# Fitting a nanobody to an archaeal PRC-barrel domain

The site on this target, an archaeal PRC-barrel domain-containing protein, posed a problem of mixed chemistry. Valine and isoleucine side chains on its strands lay among tyrosines, asparagines and charged residues. A binder had to cover the greasy surface without stranding polar groups away from water.

Target sequence: MAKDEPIKSKALFNKVVITNKGYRLGDVDNIIFVVQTGELIKLVLTNQSAYAINLDLEKENGKSVIPYNTIINVGDYIIVDEQKLKEKIF

Starting nanobody: QVQLVESGGGLVQPRGSLRLSCAASGFTFSSYFMSWYRQAPGKEREMVSTIDPKGEVINYSDSVKGRFTISRDNAKNTVYLHMNSLKPEDTAVYYCNAFSRGDEPWGQGTQVTVSS

Predicted complex (target, then binder):
Amino acid sequence: MAKDEPIKSKALFNKVVITNKGYRLGDVDNIIFVVQTGELIKLVLTNQSAYAINLDLEKENGKSVIPYNTIINVGDYIIVDEQKLKEKIF
Amino acid sequence: QVQLVESGGGLVQPRGSLRLSCAASGFTFSSYFMSWYRQAPGKEREMVSTIDPKGEVINYSDSVKGRFTISRDNAKNTVYLHMNSLKPEDTAVYYCNAFSRGDEPWGQGTQVTVSS
């Protein structure tokens, strides 16, 4: 992806989410954003790993969520900052 | 039938080397992350290394960095773990794991024993 190129929200769905330490967390099931501004707030996971369960992540309707500000990179898969997830600093 | 079959385990002396192989079948190998995990007796299974589908993003646990090298050959549907400078604490069953969206098959494991 070019640095400034916008992406369609459907391109995020079903991407594998891993931490920057290489642990799988799950797959993107849904996104949460502010409609008026388009600001991405959270990713909702499905098929979460045992590792993700042990991180005790925030839940939305029983599914673990990833705050957008923990995302390091979005490419063929999504990389998130494991330390930010563990510290729950948003 | 999804299969992951590990090989190359065995008994080795400290500071020795081994190369583990994991042959994959029944899925599109080039679309999967491949990982090695290990489990020693009485301990939890831990991640050793993972490699992305293209072989561009590689992670190692701190305990093996600088000693182990993961690689993959997508033409042969095989992932490797080259283990150098082996220590008694590396003794474990080593498992091959793959993951993509919605799927996470595991191998049966291969024993690595580093004699003291």

Nothing was measured at the bench; all structures and outcomes here were computed. Residues are numbered sequentially along each chain, not by an antibody scheme.

In the starting model, the binder's F33 lay against the target's I18 and Y77, while its CDR2 loop met the target's K21, G22, D76 and Y77. CDR3 reached the target's N14, V16, I18, R24 and D27. Each trial made substitutions in the binder and was compared with the current lead, the best design up to that point.

## CDR2 and the target's Y77

Trial 1 made D52Y, and the variant was predicted to bind more tightly than the starting design. The aspartate had touched and hydrogen-bonded to the target's Y77. Tyrosine gave up that bond but reached both Y77 and I79, a hydrophobic surface that plausibly suited a ring better than a charge. The binder's K54 lost its salt bridge to the target's D76, while its T50 and S100 gained hydrogen bonds to the target's G22 and R24, respectively. D52Y was carried forward.

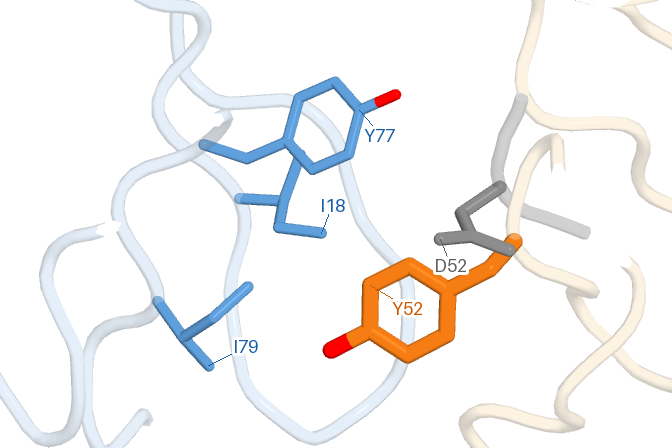
D52Y beside the target's I18, Y77 and I79, with the old side chain gray, the new one orange and target residues blue. In every panel, a dashed line is a polar contact in that particular model; the discussion ignores those that don't recur across predictions.

## CDR3 and the target's strands

Trial 2 combined R101G and G102S, and the calculation suggested much poorer binding. The arginine had rested on the target's N14 and D27, and the glycine's backbone had hydrogen-bonded to D27. The variant had no reliable placement on the target. Removing a long side chain and restricting its flexible neighbor could each have contributed.

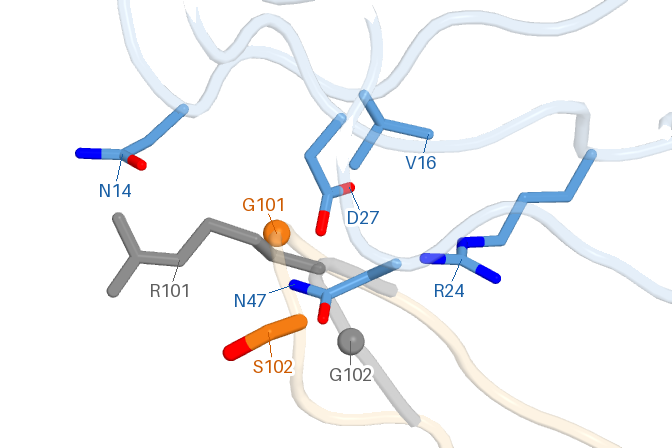
R101G and G102S with the target's N14, V16, R24, D27 and N47.

Trial 3 paired Y52S with F99W, and the modelled complex was far weaker than the current lead's. Serine removed the ring covering the target's Y77 and I79, while tryptophan enlarged the one seated on its V16, I18 and R24. No convincing arrangement emerged, so lost coverage could not be separated from possible crowding.

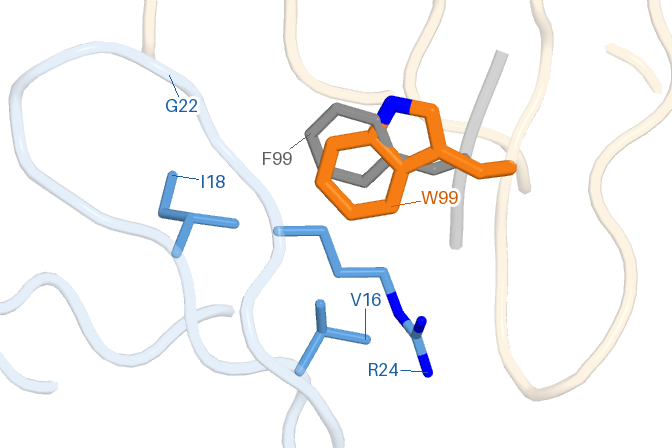
F99W with the target's V16, I18, G22 and R24.

In trial 4, G102S and E104D together lowered predicted binding. The serine only grazed the target's R24, D27 and N47, without glycine's backbone bond to D27. Aspartate kept the salt bridge to R24 but lost the longer glutamate's packing against it. Either loss might have mattered.

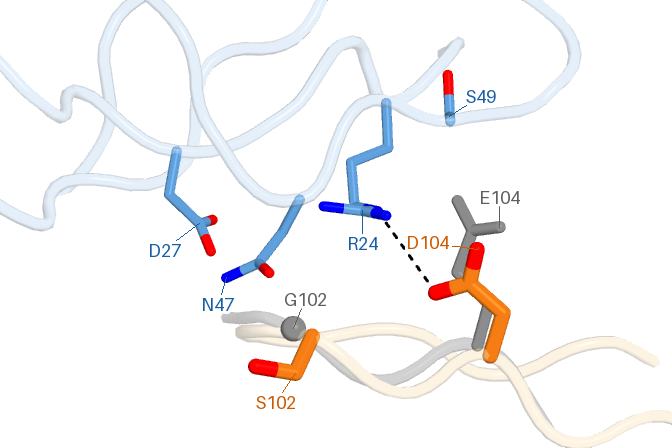
G102S and E104D with the target's R24, D27, N47 and S49.

Trial 5 introduced I58H and F99E, which by the model probably cut affinity sharply. The isoleucine had touched the target's G22, and the phenylalanine had covered its V16, I18 and R24. The variant found no dependable fit. A carboxylate over hydrophobic side chains was a plausible cause, although this pair could not establish it.

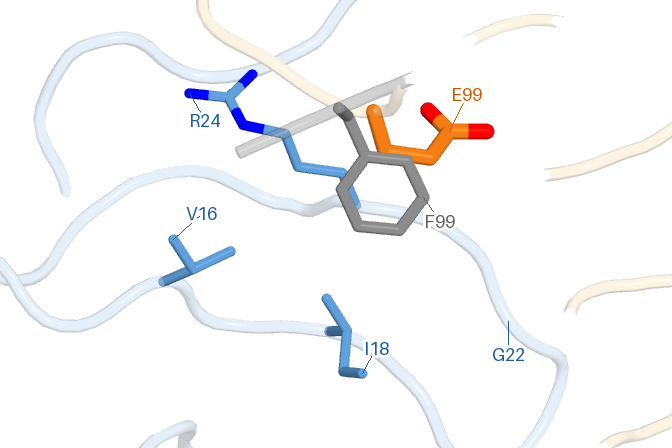
F99E, with the variant laid onto the earlier design's pose, beside the target's V16, I18, G22 and R24.

Trial 6 tested G102T alone, and the variant was expected to bind more weakly than the current lead. Threonine lost the backbone bond to the target's D27 and made no lasting contact of its own. New contacts from the binder's F33, M47 and I58 did not compensate. Since the serine variants also fell short, the loop may have needed glycine's small size or backbone freedom.

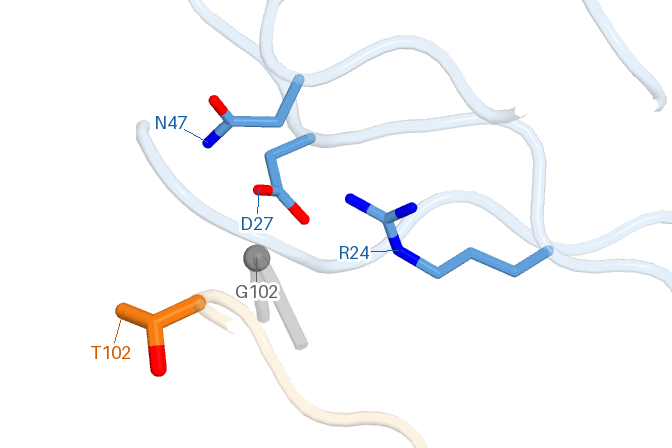
G102T with the target's R24, D27 and N47.

Trial 7 brought in I58L and R101H, and the calculation suggested better binding. Position 58 shifted its contact from the target's G22 to N20. Histidine kept arginine's contacts with the target's N14 and D27, added V16, and hydrogen-bonded to the N14 backbone. A compact polar ring may have suited this mixed surface, though neither substitution was tested alone. Both were carried forward, despite the loss of the bond between the binder's G102 and the target's D27.

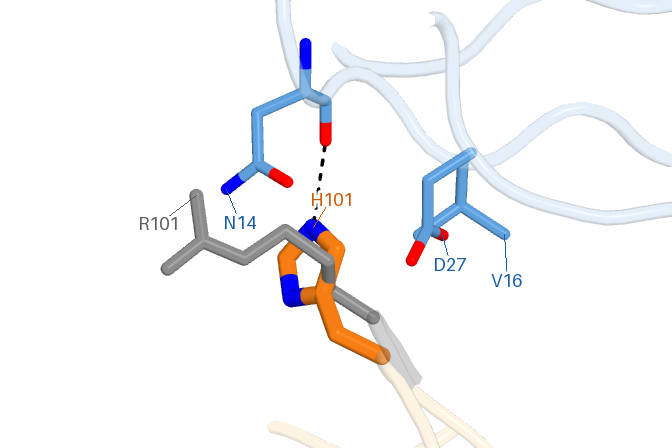
R101H with the target's N14, V16 and D27.

With S100N in trial 8, the modelled complex held about as tightly as the current lead's. Serine's backbone had hydrogen-bonded to the target's R24, whereas asparagine merely brushed V16 and R24. The binder's H101 gained a bond to the target's D27, perhaps offsetting the loss. The substitution was not kept.

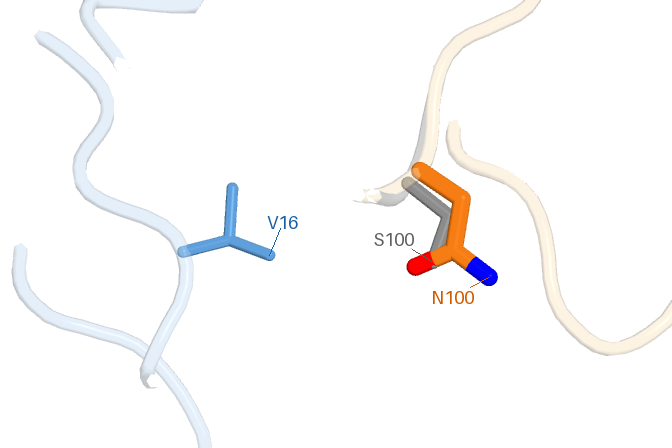
S100N with the target's V16.

## The target's G22 loop and the surface beside it

In trial 9, T50S brought predicted binding down. Threonine had both nestled against the target's G22 and hydrogen-bonded to its backbone. Serine kept a hydroxyl yet scarcely reached G22, suggesting that threonine's methyl group filled space and oriented the bond. The binder's L58 also lost contact with the target's N20.

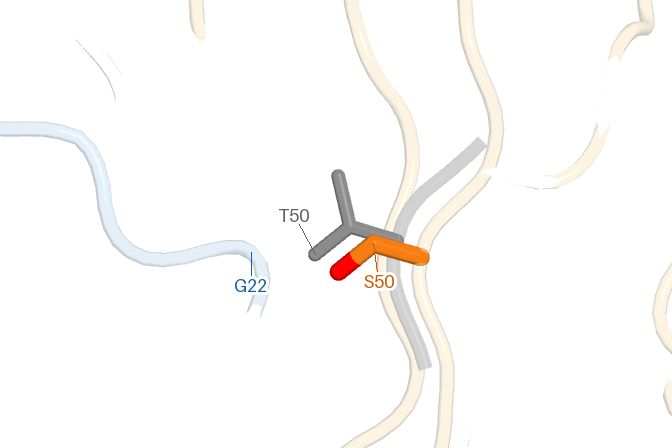
T50S with the target's G22.

Trial 10 made F99E alone, and the model indicated a steep fall in affinity. Without the ring on the target's V16, I18 and R24, the binder had no credible docked position. Glutamate could in principle have paired with R24, but it probably could not replace the hydrophobic cover. This substitution alone could therefore have accounted for trial 5.

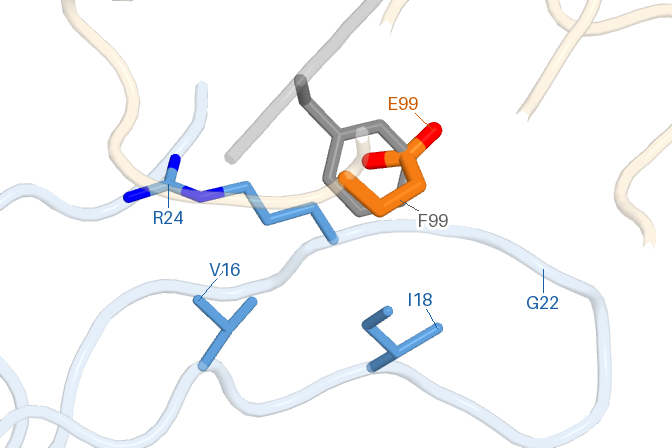
F99E with the target's V16, I18, G22 and R24.

Trial 11 made L58N, and the variant was predicted to bind about as well as the current lead. Leucine's contact with the target's N20 gave way to hydrogen bonds with the backbone of its T19 and G22. The binder's F33 also replaced F99 against the target's V16. Packing and hydrogen bonding seemed roughly interchangeable at this loop, and leucine stayed.

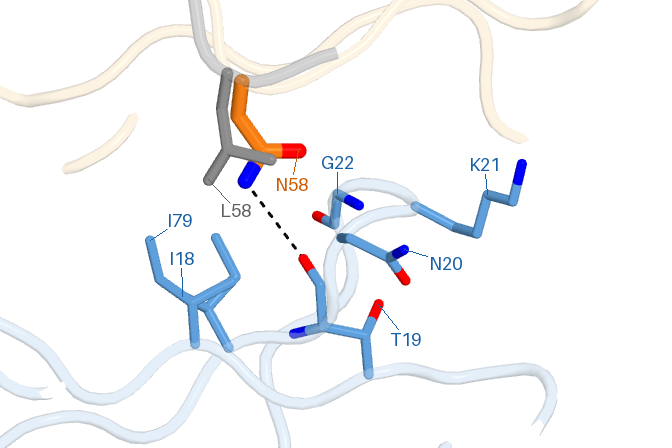
L58N with the target's I18, T19, N20, K21, G22 and I79.

Trial 12 combined T50Q and F99E, and the calculation pointed to far poorer binding. The substitutions replaced the threonine bonded to the target's G22 and the ring over its V16 and I18, and no trustworthy complex formed. Because F99E had been so damaging alone, little could be learned about glutamine beyond its failure to rescue the variant.

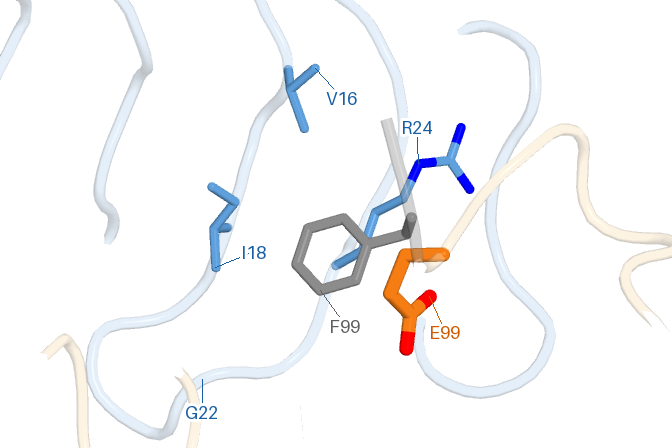
F99E, with the variant laid onto the earlier design's pose, near the target's V16, I18, G22 and R24.

## The aromatic and charged flanks

Trial 13 paired F33P with Y52W, and the complex was predicted to be much weaker than the current lead's. Both original rings had leaned on the target's Y77, with F33 also covering its I18. The variant's placement was uncertain. Proline removed a ring and could have distorted the backbone, while tryptophan might have been too bulky.

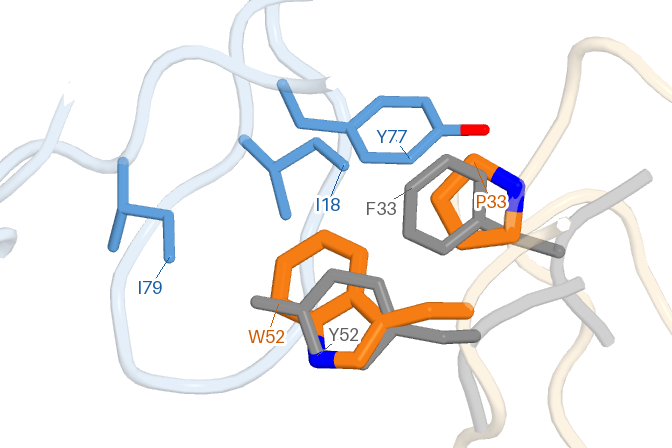
Y52W and F33P with the target's I18, Y77 and I79.

In trial 14, E104L raised predicted binding. Glutamate had lain against the target's R24 and formed a salt bridge with it, whereas leucine made no persistent target contact. The binder's D103 took over the bridge, and its H101 traded a hydrogen bond with the target's N14 for one with D27. The binder's F99 and S100 each lost a contact too. CDR3 may have settled more favorably, but the contacts did not clearly explain the gain. E104L was carried forward.

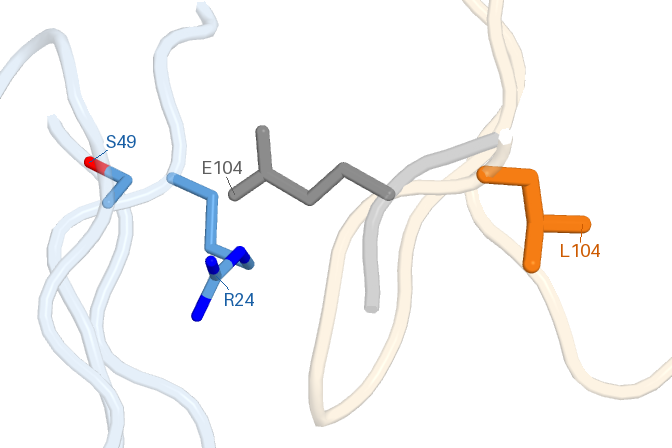
E104L with the target's R24 and S49.

Trial 15 introduced Y52I and P53Y, which by the model probably reduced affinity greatly. Isoleucine still touched the target's Y77 but no longer reached I79. The new tyrosine hydrogen-bonded to the target's D76 in place of proline's contact with Y77, and the binder's L58 left the target's N20. Reduced hydrophobic cover, a reshaped CDR2 or both may have outweighed the new bond.

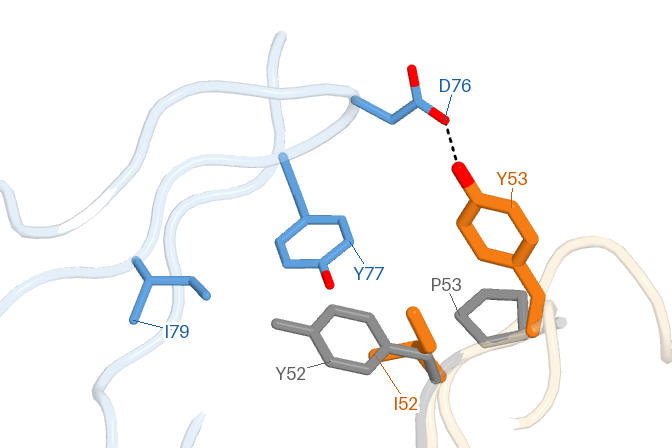
Y52I and P53Y with the target's D76, Y77 and I79.

Trial 16 made H101Y, and the variant was expected to bind far more weakly than the current lead. Histidine had touched the target's N14, V16 and D27 and hydrogen-bonded to D27. Tyrosine retained only packing against D27. A ring alone was evidently insufficient, and histidine's size and nitrogen placement probably mattered.

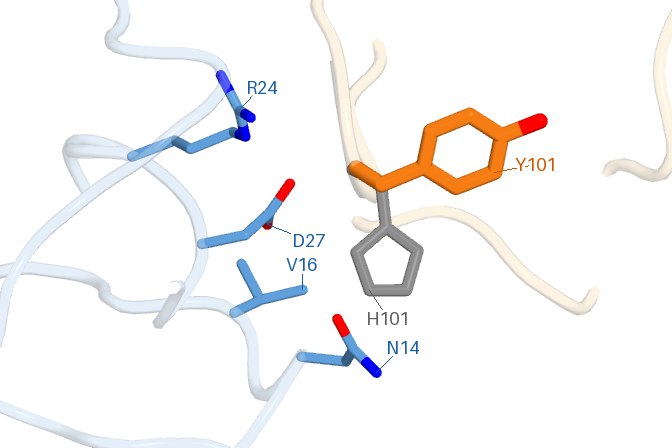
H101Y with the target's N14, V16, R24 and D27.

## The assembled interface

The best design came from trial 14 and carried D52Y, I58L, R101H and E104L. It was predicted to bind far better than the start, with a confidently modelled interface.

Final nanobody: QVQLVESGGGLVQPRGSLRLSCAASGFTFSSYFMSWYRQAPGKEREMVSTIYPKGEVLNYSDSVKGRFTISRDNAKNTVYLHMNSLKPEDTAVYYCNAFSHGDLPWGQGTQVTVSS

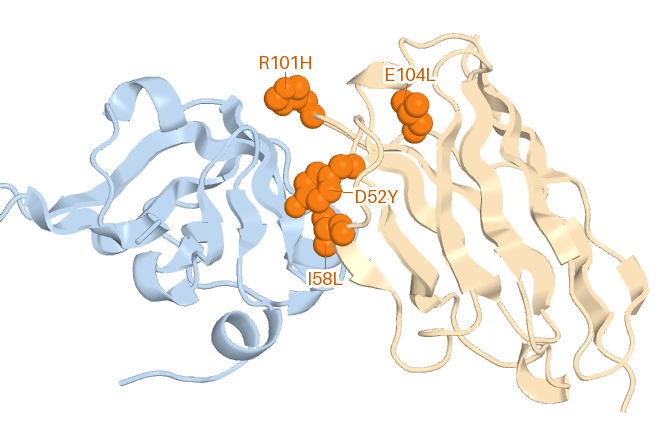
The whole final complex, with the target pale blue, the binder pale orange and side chains that differ from the start as orange spheres.

The predictions favored aromatic cover for the target's hydrophobic surface: the binder's F99 on I18 and R24, and its Y52 on Y77 and I79. The binder's F33 and P53 also met the target's Y77, though neither was varied alone. At the target's G22, they favored threonine at binder position 50, supplying both packing and a hydrogen bond, while position 58 accepted leucine or asparagine.

On the polar flank, the favored design placed histidine at binder position 101 against the target's N14, V16 and D27, followed by glycine at 102. It paired the target's R24 with the binder's D103 and had leucine rather than glutamate at 104. The predictions argued against serine at binder position 50, glutamate at 99, tyrosine at 101 and threonine at 102.